Design review of a minibinder against TsaE

The target is the bacterial tRNA threonylcarbamoyladenosine biosynthesis protein TsaE: MKRKLPTWRYIYGRNNGSGCYDERELVISKKIITTSSIETKDFAKKLAKKTPVGTIVALIGDLGSGKTTFAQGFAEGLDIFETVVSPTFKLVSEYDGGKFKLIHVDTYRLDTIEEFLNICGEDIIRTPGAIILIEWADKIIDILPPDTVQINFQRISKIADERELTIKALSE

The starting binder has 80 residues in three helices: GFLAVFRRFFRVLVRAMGINPTRESREAYREAMRRLWGAWRYIRRTKDPEERRELEEELEEELEELARRFEEELRRLERR

Backbone model:
């Protein structure tokens, strides 16, 4: 006899019985250091080639931390060669790489997570055939899917071009 | 359909989070959000179209009930 009902509680891997598993234990955290914008672009390009359709990539970091440089390299990895710029004012830009669509979102100008609803953000992040790249994602990280790839950018003060990228993703 | 219910529940949870609830309430909303995305992921990973459709119908009913309960809670909080 086959049960059709998914127990959506088990979808998170959480077990209410013995041996409860902690969601945070499934998160993989990796740090890399890049020493130039070229290295940041190259890393982003390689990551994009490994990123499956439907993935949300959330970029978090201060101004000048390398987010836009990363976005440019990421787009190149998807065979998008037009100039990619942060859509700070229009909030959303779409690019077509043939196999995949890149949707580039900049939430810098959003003051609240409710404003994400005003641009139909929940439909944007579910767009079929797309990879979603979100700059300034810290404001909305709590409403994104748990399998969102989160990348935190930090400048290293000793070397002007050196950046530390911390990548957090679910292990699977 | 399921997508309509998904959108409805998603928007209720976002609005509830925006009211600045207690720490306990905020964690409950985050957990509900994680469950909502988990249901979405599970359905999208189900290969058999008939099985997926049945899953959507069953989850739609559950999500409608949860959305209704959270909407009632949200209305109560907004009156204060």

The site combines a hydrophobic patch, around target Leu117 and Ile143, with acidic residues such as Glu122, Asp123, Asp142 and Asp147, and the basic Arg126. The binder's first two helices cover this surface, while parts of its second and third meet target Trp8. All structures and binding effects described here are computed, not measured. Each mutant is compared with the reference, the best design so far, which is initially the starting binder.

The first mutant is Ala39Met, in helix 2, where the alanine rests against target Trp8. Predicted binding is weaker. The mutant has no reliable placement on the target, perhaps because methionine needs more room than this spot offers.

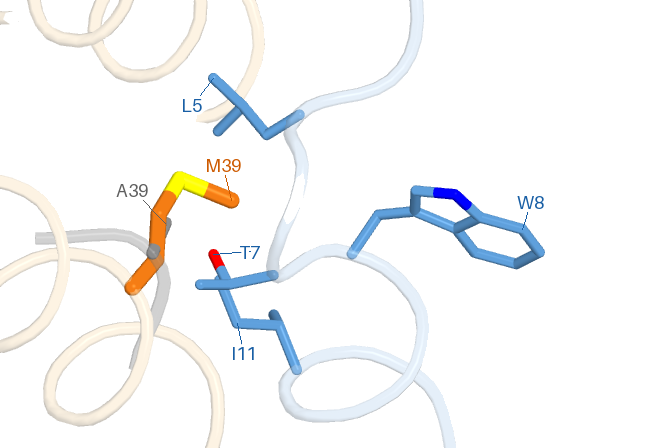
Binder Ala39Met, with the old side chain in gray, the new one in orange, and target Leu5, Thr7, Trp8 and Ile11 in blue. The close-ups each come from a single predicted structure, whose polar contacts are dashed; the text goes by what most predictions agree on, which may be fewer bonds.

Trp40Tyr changes a helix 2 ring that lies against target Arg126. Computed binding goes up, and this mutant becomes the reference. Tyrosine keeps the contact, but the binder shifts and its Arg35 and Leu63 leave target Trp8. The smaller ring may let the helix settle more favorably.

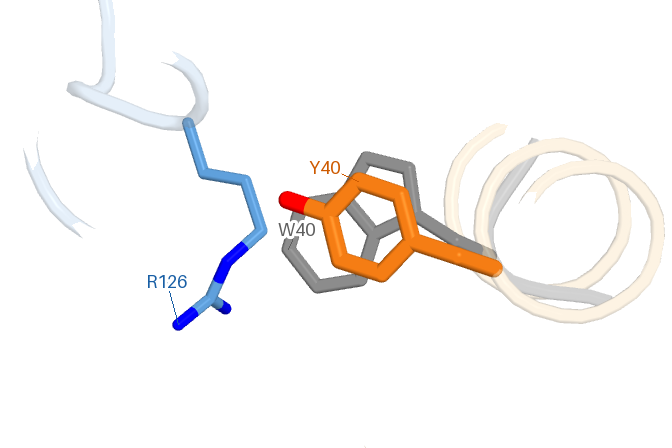
Binder Trp40Tyr beside target Arg126.

Glu31Arg reverses a charge in helix 2 that has no lasting target contact. Predicted binding is about the same, so the swap is dropped. Arginine finds no partner either, and new helix 3 contacts with target Leu5 and Trp8 bring no evident benefit.

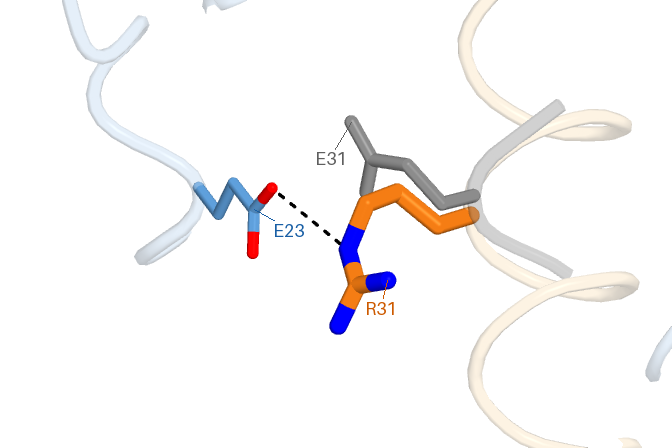
Binder Glu31Arg with target Glu23.

Val14Thr puts a hydroxyl in helix 1, where valine touches target Ile113, Glu114, Leu117 and Ile143. The predicted effect is neutral, and valine stays. Threonine retains all but the Glu114 contact, probably because its branched shape resembles valine's.

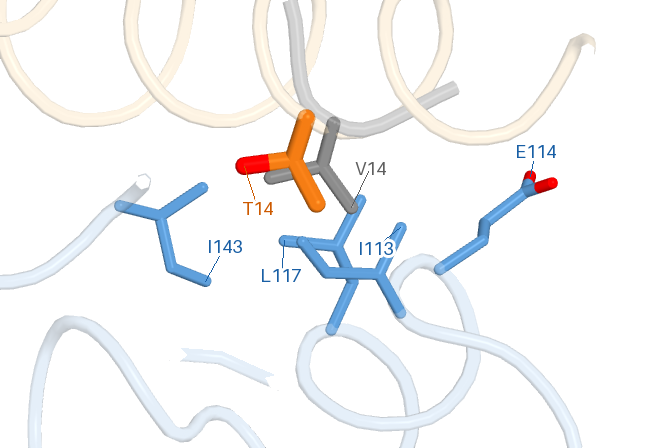
Binder Val14Thr among target Ile113, Glu114, Leu117 and Ile143.

Phe10Met, Gly38Ser and Arg41Asp come together. In helix 1, Phe10 sits against target Leu117, Glu122 and Ile143. In helix 2, Gly38 has no regular partner, while Arg41 touches target Pro145, hydrogen-bonds to the Gly54 backbone and forms a salt bridge with Asp147. Computed binding goes down. The bound arrangement becomes uncertain; an aspartate facing target Asp147 could be repelled, though the swaps cannot be judged separately.

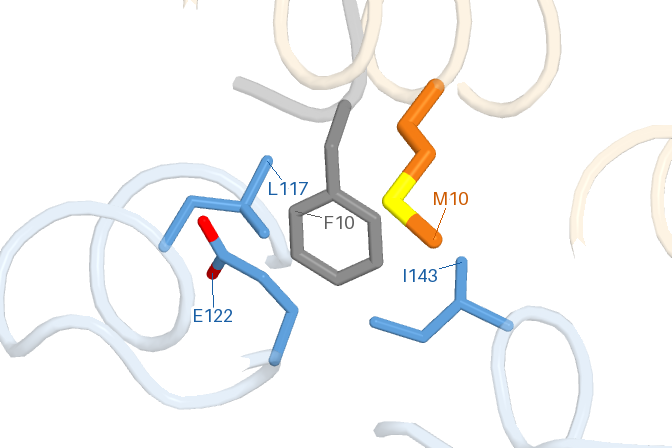
Binder Phe10Met with target Leu117, Glu122 and Ile143.

Met33Arg replaces a helix 2 methionine that contacts target Ile143. The predicted effect is strongly negative. No dependable complex emerges, plausibly because burying a charge against isoleucine costs hydration and offers nothing in return.

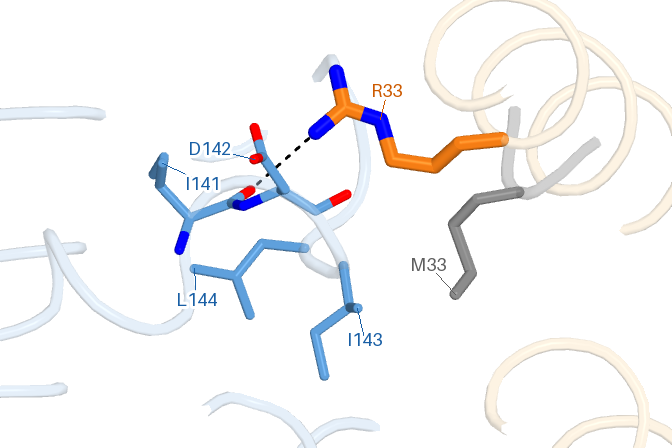
Binder Met33Arg near target Asp142, Ile143 and Leu144.

Arg41Gln alters only the arginine that reaches target Gly54, Pro145 and Asp147. Predicted binding is much weaker. The binder's position is left unresolved. Glutamine can hydrogen-bond but is shorter and neutral, which suggests that reach and positive charge matter here, consistent with the Arg41Asp combination.

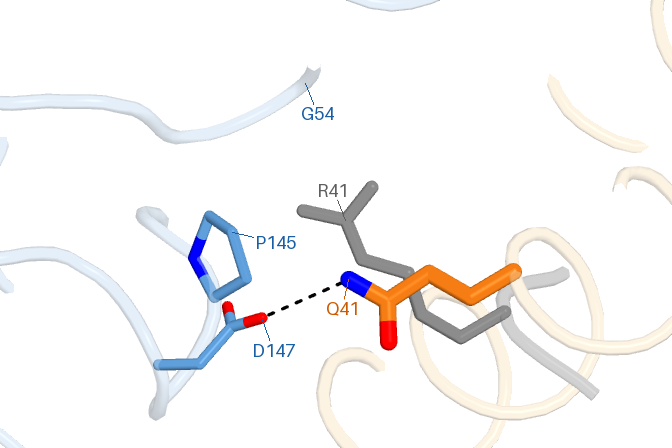
Binder Arg41Gln with target Gly54, Pro145 and Asp147.

Leu3Trp, Arg7Gln and Phe10Leu all fall in helix 1. Leu3 grazes target Arg126; Arg7 pairs with target Asp123, touches Glu122 and lies near the like-charged Arg126; binder Phe10 covers the hydrophobic patch. Computed binding drops sharply. There is no trustworthy fit to inspect, and a lost salt bridge, a lost ring or added bulk could each contribute.

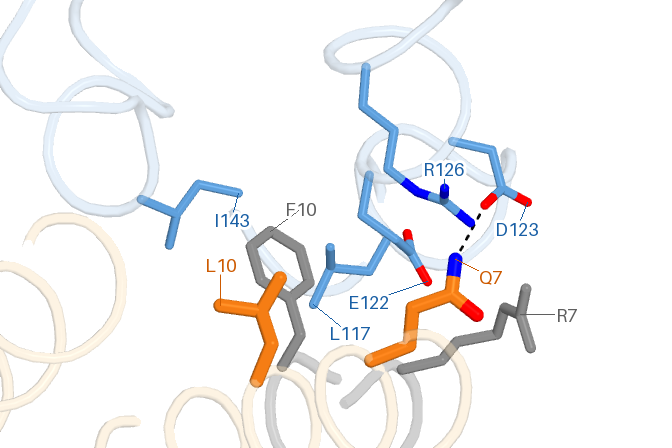
Binder Arg7Gln and Phe10Leu with target Leu117, Glu122, Asp123, Arg126 and Ile143.

The next mutant combines Arg30Leu, Glu51Lys and Leu55Arg. Arg30, in helix 2, forms a salt bridge with target Asp142, while the other two, in helix 3, make no consistent contact. The predicted effect is large and negative. The mutant lacks a clear docking position. Losing the bridge is one possible cause, and the added positive charge on helix 3 is another.

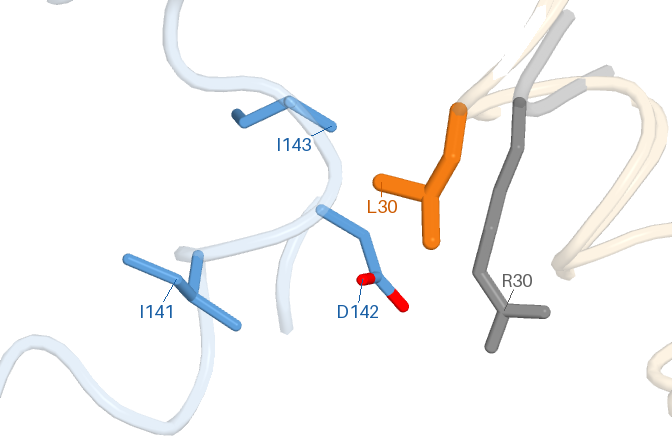
Binder Arg30Leu, overlaid on the reference pose, with target Ile141, Asp142 and Ile143.

Phe10Asn changes just the ring that meets target Leu117, Glu122 and Ile143. Predicted binding is far weaker. No well-defined complex results, probably because a small polar amide cannot cover the nonpolar surface as phenylalanine does.

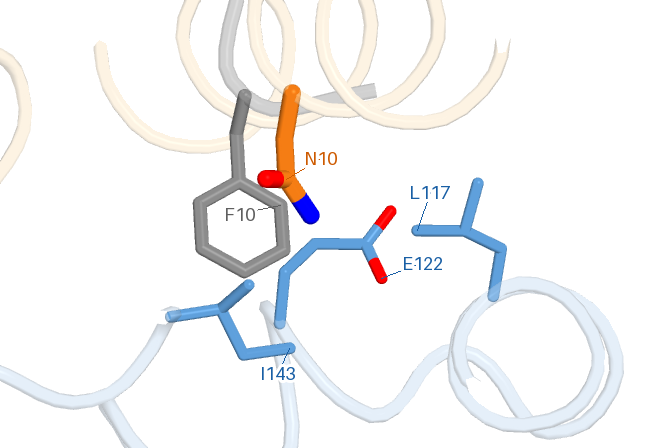
Binder Phe10Asn, overlaid on the reference pose, with target Leu117, Glu122 and Ile143.

Phe10Ala, Arg15Tyr and Gly38Trp change that same ring, a helix 1 arginine lying along target Glu114 and Leu117, and the unpartnered glycine. Computed binding goes down steeply. The new contacts cannot be established. Removing the ring would be expected to hurt, given Phe10Asn, but tryptophan may also crowd the target, and the tyrosine's part is unknown.

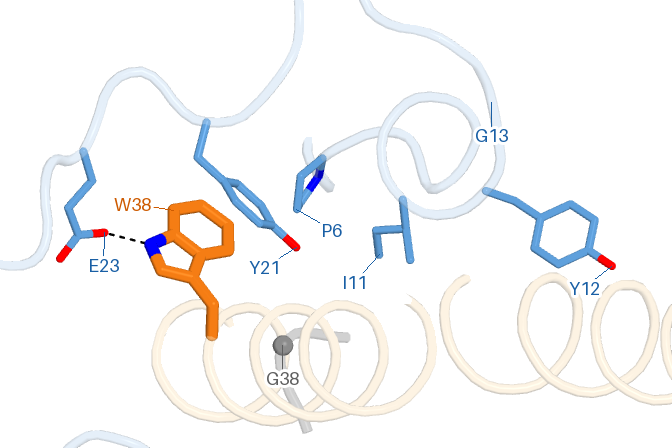
Binder Gly38Trp near target Pro6, Ile11, Tyr12 and Tyr21.

Leu3Asp puts an acid where leucine only brushes target Arg126. The predicted effect is positive, and Asp3 joins Tyr40 in the reference. The binder shifts and the aspartate forms a salt bridge with target Arg126. It may also ease repulsion between that residue and binder Arg7.

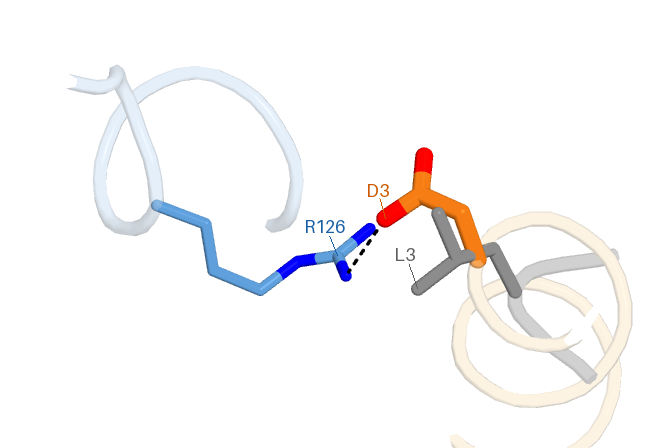
Binder Leu3Asp beside target Arg126.

Glu31Asp, Arg35Pro and Glu51Ile follow. In the current reference, Glu31 has no fixed partner, Arg35 in helix 2 contacts target Tyr10 and Ile11 and hydrogen-bonds to the Tyr10 backbone, and binder Glu51 pairs with target Arg3. Predicted binding becomes much weaker. The mutant cannot be placed with confidence. Proline may distort helix 2, although the lost polar contacts could matter too.

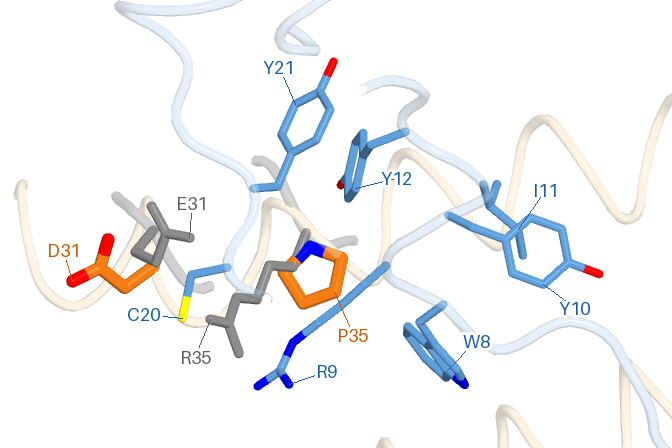
Binder Arg35Pro and Glu31Asp near target Trp8, Tyr10, Ile11 and Tyr12.

Val14Ala, Arg23Pro and Arg34Ala are swapped together. Val14 touches target Ile113, Glu114, Leu117 and Ile143; in helix 2, Arg23 has no lasting contact and Arg34 leans on target Pro146. Predicted binding is stronger, and all three swaps enter the reference. Ala14 keeps only target Leu117, Pro23 stays unpartnered, and Ala34 still meets target Pro146. As the binder moves, its Arg15 gains a salt bridge with target Glu114 and its Arg41 leaves target Pro145. The new bridge may explain the gain, but no single swap can be credited.

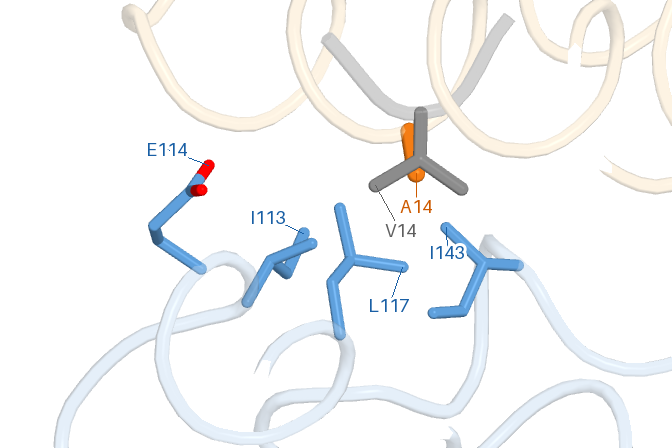
Binder Val14Ala among target Ile113, Glu114, Leu117 and Ile143.

Another mutant carries Leu13Ile and Met17Leu in helix 1 and Leu59Phe in helix 3. Leu13 has no regular contact, Met17 meets target Asp142, and Leu59 skims target Pro6. Computed binding holds level, and the reference stands. Ile13 remains unengaged, Leu17 keeps target Asp142 and Phe59 reaches target Ile11, so these hydrophobic exchanges seem tolerated as a group.

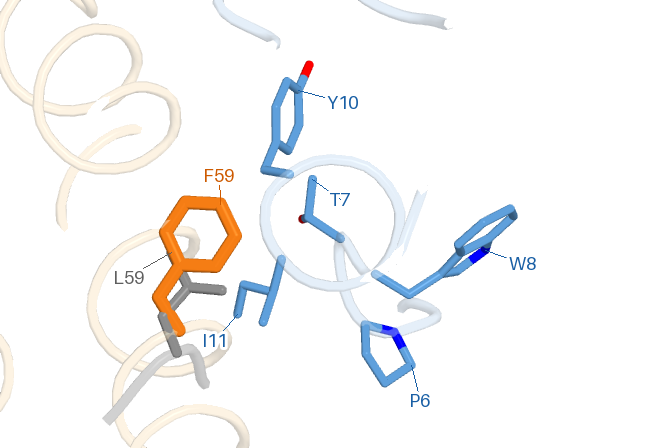
Binder Leu59Phe near target Pro6, Trp8 and Ile11.

Among Ala16Gly and Gly18Ser in helix 1 and Phe70Ala in helix 3, only Gly18 starts with a contact, a glancing one with target Ile113. Predicted binding is essentially unchanged, and none is kept. Serine makes the same light contact, and binder Met17 gains target Ile143. These positions are probably too peripheral to matter much.

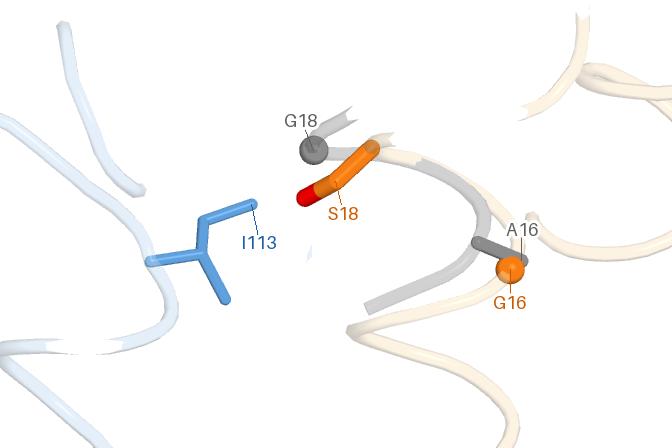
Binder Gly18Ser and Ala16Gly with target Ile113.

Val12Ile, in helix 1, comes with Leu55Val and Leu59Phe. The first two positions have no consistent target contact, and Leu59 just reaches target Pro6. Computed binding goes up, making this mutant the reference. The binder shifts, yet none of the new side chains holds a target contact, so the contacts do not explain the gain.

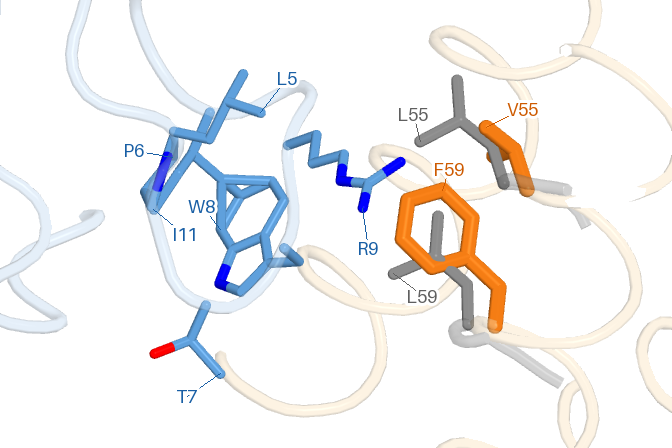
Binder Leu59Phe and Leu55Val with target Leu5, Pro6, Trp8 and Ile11.

That mutant is the best overall, with a confidently modelled interface and far stronger predicted binding than the start. It carries Leu3Asp, Val12Ile, Val14Ala, Arg23Pro, Arg34Ala, Trp40Tyr, Leu55Val and Leu59Phe: GFDAVFRRFFRILARAMGINPTPESREAYREAMARLWGAYRYIRRTKDPEERREVEEEFEEELEELARRFEEELRRLERR

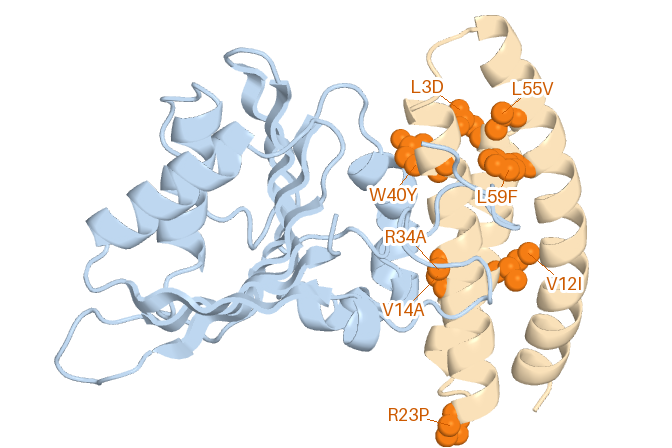
The final complex, with the target in pale blue, the binder in pale orange and side chains that differ from the start as orange spheres.

The predictions favor a hydrophobic center on the binder: a large nonpolar ring at Phe10 against target Leu117 and Ile143, and an uncharged Met33 against target Ile143. Binder Trp37, never varied, contacts target Ile125, Arg126, Leu144 and Pro145 and hydrogen-bonds to the Ile143 backbone. Position 14 accepts several small side chains, and position 40 does better with tyrosine than tryptophan.

Around that center they favor complementary charges, most clearly binder Arg41 with target Asp147 and binder Asp3 with target Arg126. In the final model, binder Arg7, Arg11, Arg15 and Arg26 also pair with target Asp123, Glu122, Glu114 and Asp142, respectively. The predictions argue against a small polar residue at 10, arginine at 33, added bulk at 39 and losing the arginine at 41. Proline at 35 and tryptophan at 38 also deserve caution, though each appears only alongside other swaps.